# Side-chain swaps in a nanobody against an acyl carrier protein

The target is an acyl carrier protein from Micromonosporaceae.

Target sequence: MNRPDVTAYLQRVITERLGRPVGMGDTLLDQTGFDSLAIVAVIDRVETDLGLEMDPDLLVPETFTDLGTLTEAVCRSDSRGTT

Starting nanobody, numbered sequentially: EVQLVESGGGLVQPGGSLRLSCAASGVTGRVLKSGWFRQAPGKGREFVATHSLLTSSGRTNYADSVKGRFTISRDNAGNSVYLQMNSLRAEDTAVYYCLFLILIGPSILGLGLYWGQGTQVTVSS

Predicted structure:
């Protein structure tokens, strides 16, 4: 997937999880409901839906700051996990 | 404190087998992933295999270069991860590091990545 497709995908996943829309300017860690359980669910869904292995070095709190940082981590992991 | 103890490395001929073990102690949170990376001389650290505990059944993933030859597994009772390495080749020569991704507490701030000390695997005729 290219970067805009990854961003749109992550936006949908997180919107579904939180029950409200999130945008590029939102700090995800400030959102009510975006706790450790939500983050585990997002990682699981990304890896399952995209068929990739997230780079464990990128599974740090900073990665979940916003849609941009999360998109970058997924894109970097996707380039390493292609079949 | 989380501590990882690796074992099982050594010198082996091409075509041989080794089994790496990594035991985690001091785990007080939820293990999200465990696995193995390796670093060959003069190269960066590369992904080998992971066992993800994000799903109820667990999910394994392998680097293309090791698929069909290496098998990751874990101890059902403990926090140990294993790498069975078969049909070893010279290109598998590296220091192998185990890793655990552990979440302690309700906040993402409790997310930590823990690495072992590394164990040398040398495949040479």
């Amino acid at each position: 997937m290219n970067r805009p497709d990854v961003t749109a995908y992550l936006q949908r996943v997180i919107t579904e999880r939180l029950g409200r829309p999130v945008g590029m300017g939102d700090t995800l860690l400030d959102q009510t409901g975006f706790d450790s359980l939500a983050i585990v669910a997002v990682i699981d869904r990304v890896e399952t839906d995209l068929g990739l292995e997230m780079d464990p070095d990128l599974l740090v709190p900073e990665t979940f700051t916003d849609l941009g940082t999360l998109t970058e981590a997924v894109c970097r992991s996707d380039s390493r996990g292609t079949t | 404190e989380v501590q990882l103890v690796e074992s099982g490395g050594g010198l082996v001929q091409p075509g041989g087998s080794l089994r790496l073990s990594c035991a985690a102690s001091g785990v007080t949170g939820r293990v999200l992933k465990s696995g193995w990376f390796r670093q060959a001389p003069g190269k960066g650290r590369e992904f080998v295999a992971t066992h993800s505990l994000l799903t109820s059944s667990g999910r394994t993933n392998y680097a293309d270069s090791v698929k069909g030859r290496f098998t990751i597994s874990r101890d059902n009772a403990g926090n140990s991860v294993y790498l069975q390495m078969n049909s070893l080749r010279a290109e598998d020569t590296a220091v192998y590091y185990c890793l655990f991704l552990i979440l302690i507490g309700p906040s993402i701030l409790g997310l930590g990545l823990y690495w072992g000390q590394g164990t040398q695997v040398t495949v040479s005729s």

All structures are computed, and every binding effect is a prediction rather than a measurement.

## Round 1: L99V and P106I

In the binder's CDR3 loop, L99 rests against target P56, and the P106 backbone hydrogen-bonds to target S36. Together, L99V and P106I are predicted to destabilize the complex. No reliable pose emerges, and neither swap can be blamed alone. The starting design remains the parent, on which further swaps are made.

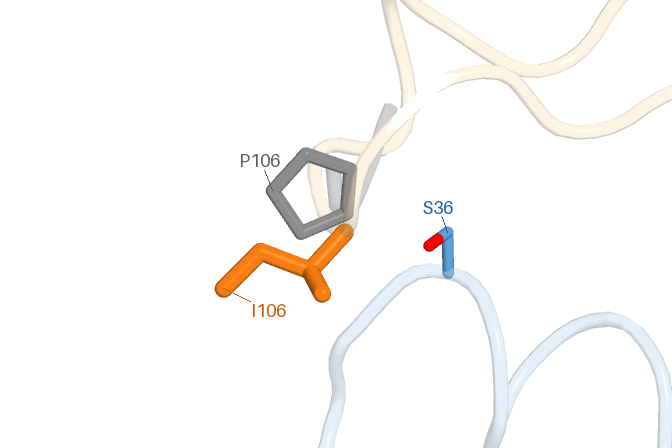
P106I beside target S36, with the old side chain gray, the new one orange and the target blue. These views use one predicted model apiece and draw its polar contacts as dashes; only those that persist from model to model count as bonds in the text.

## Round 2: T55Y

T55, in CDR2, only grazes target D44. T55Y makes the modelled binder bind worse. Its placement is uncertain, but the aromatic ring may be too bulky here.

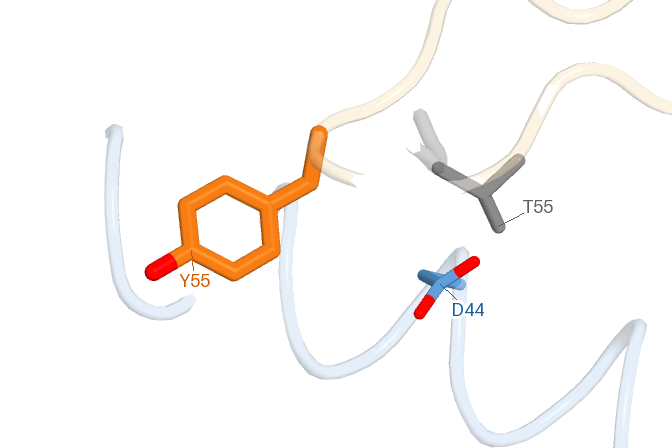
T55Y near target D44, with the variant laid onto the parent's pose.

## Round 3: R59S and P106K

R59, in CDR2, forms a salt bridge with target E47, while P106 bonds to target S36. R59S with P106K probably leaves the binder binding less tightly, according to the prediction. No dependable pose results. Losing the bridge is plausible as a cause, though the swaps are not separated.

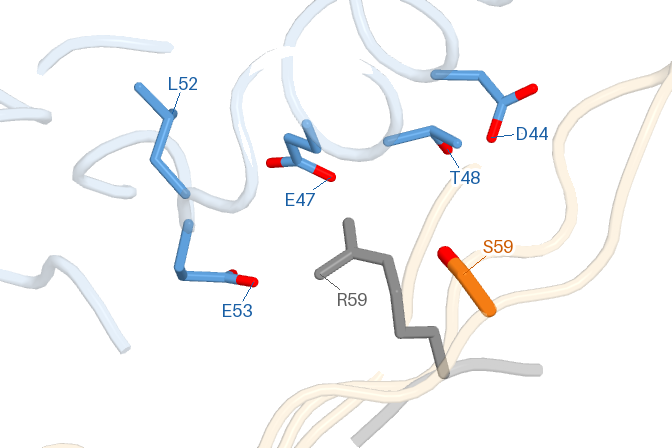
R59S near target D44, E47 and E53.

## Round 4: R59I

Here only R59, the partner of target E47, changes. With R59I, binding is expected to decrease relative to the parent. The new contacts are unresolved, but isoleucine cannot form a salt bridge and presumably suits this acidic surface poorly.

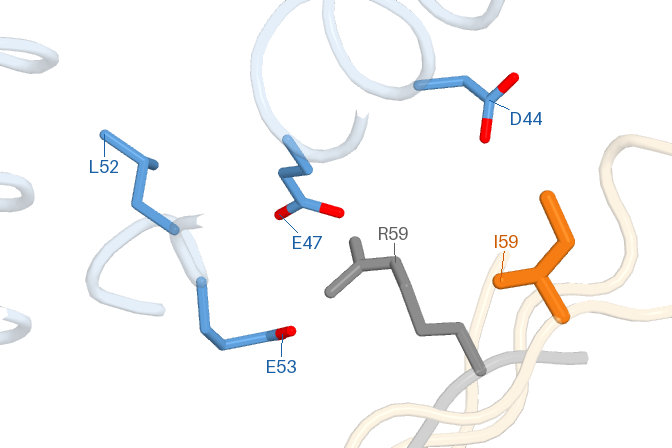
R59I near target D44, E47 and E53.

## Round 5: I108D

I108, in CDR3, lies against hydrophobic target residues L29, I39, P61 and F64. On this prediction, I108D would make binding little different, and the parent stays. Aspartate merely brushes target D35 and S36. New backbone hydrogen bonds from binder L109 and G110 to target S36 may offset the lost packing.

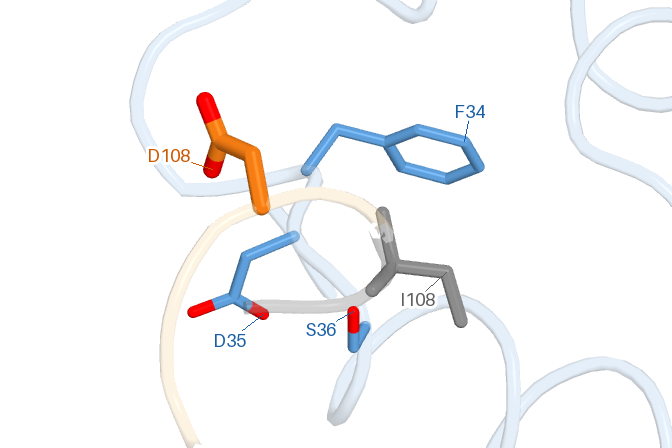
I108D near target F34, D35 and S36, with the parent laid onto the new pose.

## Round 6: S107L

S107, in CDR3, lightly touches target S36. Predicted affinity for S107L is essentially unaltered, and the swap is not kept. Leucine grazes target D35 as the pose shifts. Backbone bonds gained at target S36 may balance packing lost at target I43 and L59.

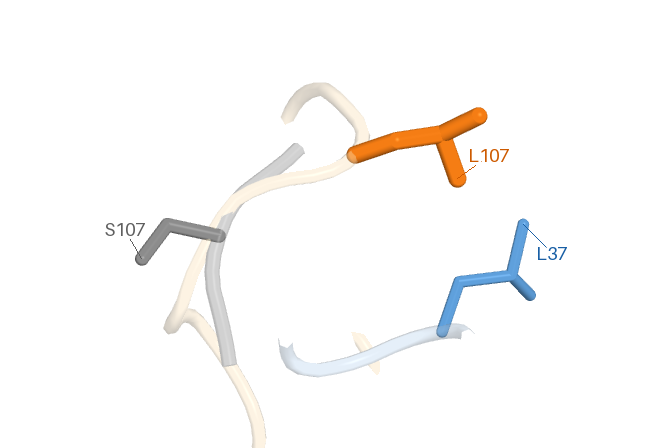
S107L with target L37, the parent laid onto the new pose.

## Round 7: R59K

R59K retains the positive charge that pairs with target E47. The computed outcome is a less stable complex, with no trustworthy pose. Charge alone therefore seems insufficient: arginine's reach and its several hydrogen-bond donors may matter.

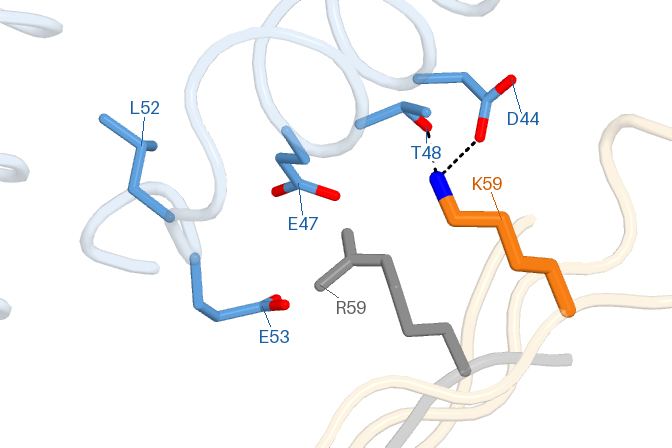
R59K near target D44, E47 and E53.

## Round 8: R30Y and S52Q

R30, in CDR1, skims target L37 and V40, and S52, in CDR2, skims target E47. R30Y and S52Q are predicted to make the binder bind worse. The variant has no well-defined pose, and such faint original contacts do not explain the loss.

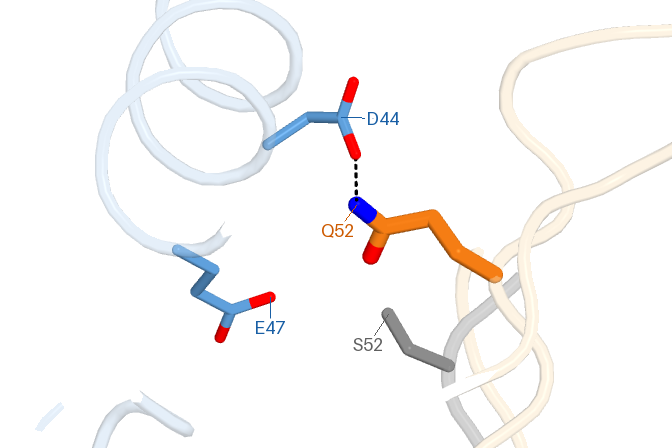
S52Q near target D44 and E47.

## Round 9: S107L, I108P and L109F

In the parent's CDR3, S107 grazes target S36, I108 covers the hydrophobic patch, and L109 meets target P61. The prediction is that S107L, I108P and L109F leave the binder binding more tightly, and this variant becomes the parent.

F109 now lies against target I39, L59, V60, P61 and F64, while P108 makes only light contacts. The backbones of binder G105, L107 and G110 bond to target S36. Phenylalanine plausibly takes over the patch while proline shapes the loop, although no swap earns the credit alone.

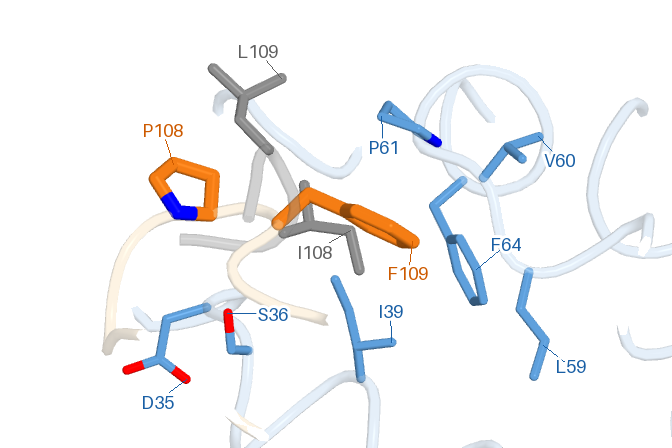
I108P and L109F with target S36, I39, L59, V60, P61 and F64.

## Round 10: L113V

L113, in CDR3, sits against target P56. With L113V, binding is expected to increase relative to the parent, and the swap is carried forward. Valine keeps that contact, and binder framework residue W115 gains a hydrogen bond to target D57, although two backbone bonds to target S36 disappear. The smaller side chain may let this edge settle closer.

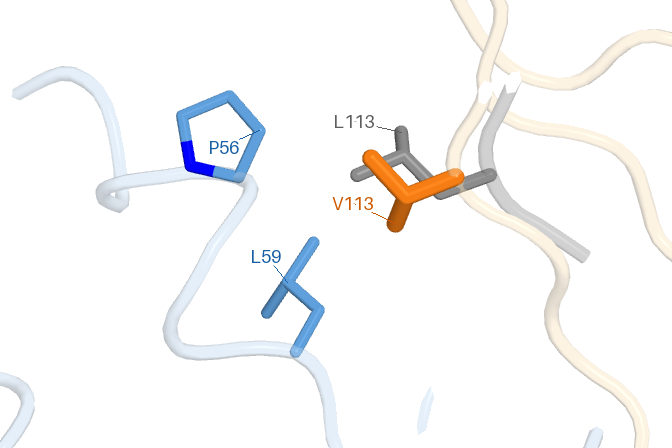
L113V beside target P56 and L59.

## Round 11: V113I

V113I adds one carbon to the side chain touching target P56. On this prediction, it would make binding weaker, so valine stays. Isoleucine contacts target L59 instead. Since valine also outperforms leucine, the position appears to prefer a compact residue.

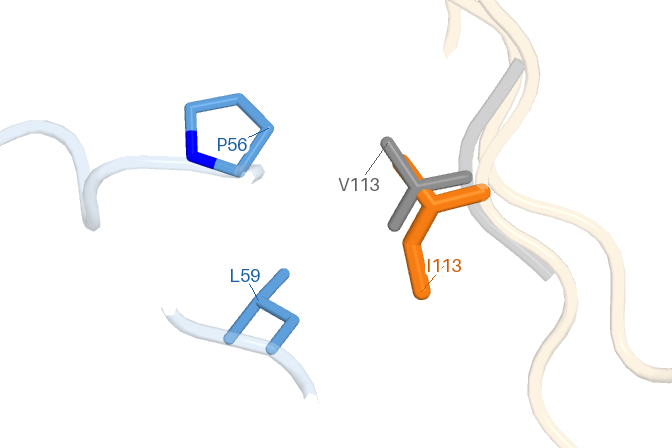
V113I beside target P56 and L59.

## Round 12: L54E

L54, in CDR2, leans on target helix residues V40 and D44. Predicted affinity for L54E is compromised. Glutamate keeps only the packing against V40, perhaps because the target's nearby D44 and E47 repel it.

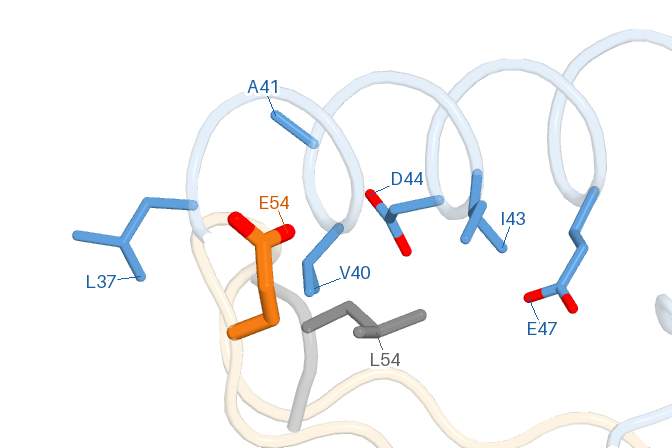
L54E with target V40, I43, D44 and E47.

## Round 13: T55S and G58P

In CDR2, T55 brushes target D44, and G58 has no persistent target contact. T55S and G58P together stabilize the modelled complex, giving a new parent. S55 still only brushes D44, and P58 finds no steady partner. Elsewhere, binder L54 gains packing on target I43 and binder L107 on target D35, while binder N61 loses a hydrogen bond to target E53. The benefit may be indirect, through loop shape.

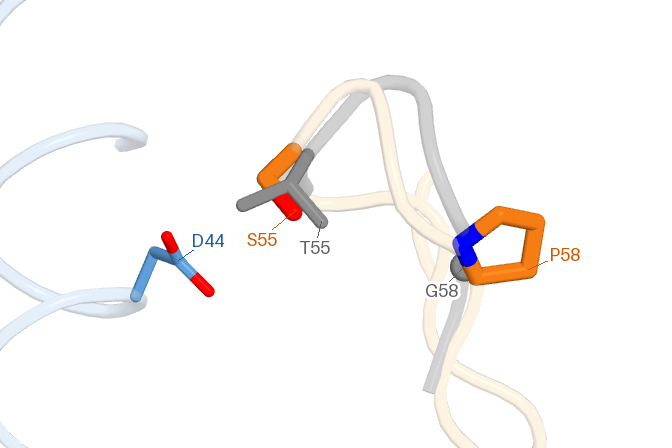
T55S and G58P with target D44.

## Round 14: L54I

L54 now spans target V40, I43 and D44. L54I is computed to make the binder bind worse. Isoleucine loses I43, and despite gains elsewhere, its branching near the backbone seems to fit this helix less well.

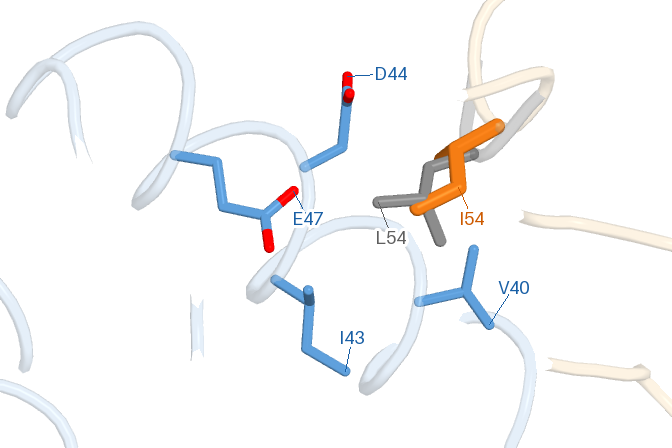
L54I with target V40, I43, D44 and E47.

## Round 15: L107S

L107S restores the original serine where leucine contacts target D35. In the prediction, this leaves the binder binding about as tightly, and the parent stands. Serine just reaches target S36. As in round 6, leucine here seems to add little.

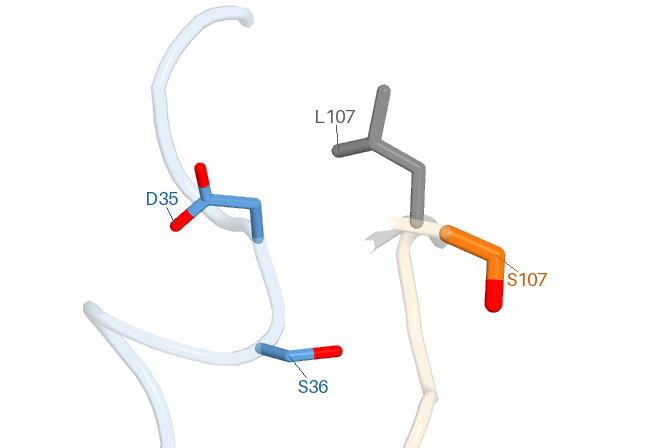
L107S beside target D35 and S36.

## Round 16: S56P, P106G and L107G

S56, in CDR2, has no lasting target contact, whereas P106 bonds to target S36 and L107 meets target D35. With S56P, P106G and L107G, binding is expected to stay roughly level with the parent, which is retained. Binder P56 and G106 make no steady contact, and G107 grazes target S36. The contacts do not explain why these losses are tolerated.

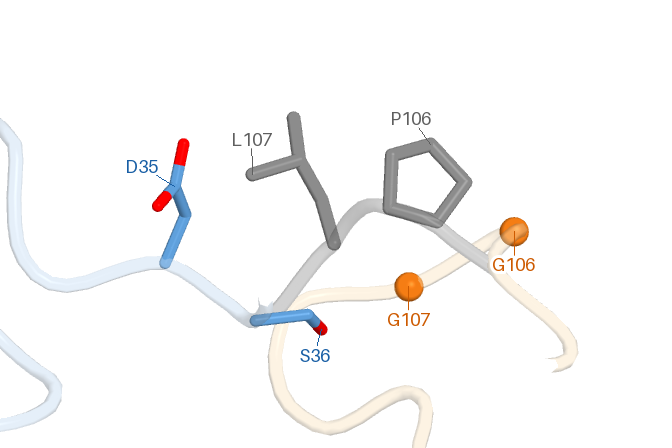
P106G and L107G near target D35 and S36.

## The resulting design

The best design is that of round 13, carrying T55S, G58P, S107L, I108P, L109F and L113V. It is predicted to bind far better than the starting nanobody.

Final sequence: EVQLVESGGGLVQPGGSLRLSCAASGVTGRVLKSGWFRQAPGKGREFVATHSLLSSSPRTNYADSVKGRFTISRDNAGNSVYLQMNSLRAEDTAVYYCLFLILIGPLPFGLGVYWGQGTQVTVSS

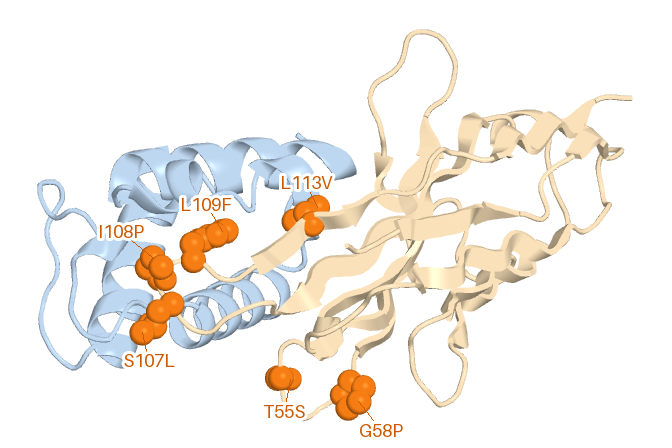
The final complex, with the target pale blue, the binder pale orange and the changed side chains as orange spheres.

The predictions favor an aromatic residue on the target's hydrophobic patch of I39, L59, V60, P61 and F64, supplied here by binder F109 alongside P108. Target S36 is held by the CDR3 backbone, and the side chain at binder position 107 matters little. Target P56 suits a compact valine at binder position 113, supported by binder F37, L99 and W115.

Along the target's acidic face, the favored binder has leucine at 54 against target V40, I43 and D44, and arginine at 59, which finally bridges to target D44. Binder K33 pairs with target E47 and E53, and binder T50 hydrogen-bonds to E53, though neither binder residue is varied. The predictions argue against glutamate or isoleucine at 54, tyrosine at 55, side chains larger than valine at 113, and replacing R59, even with lysine.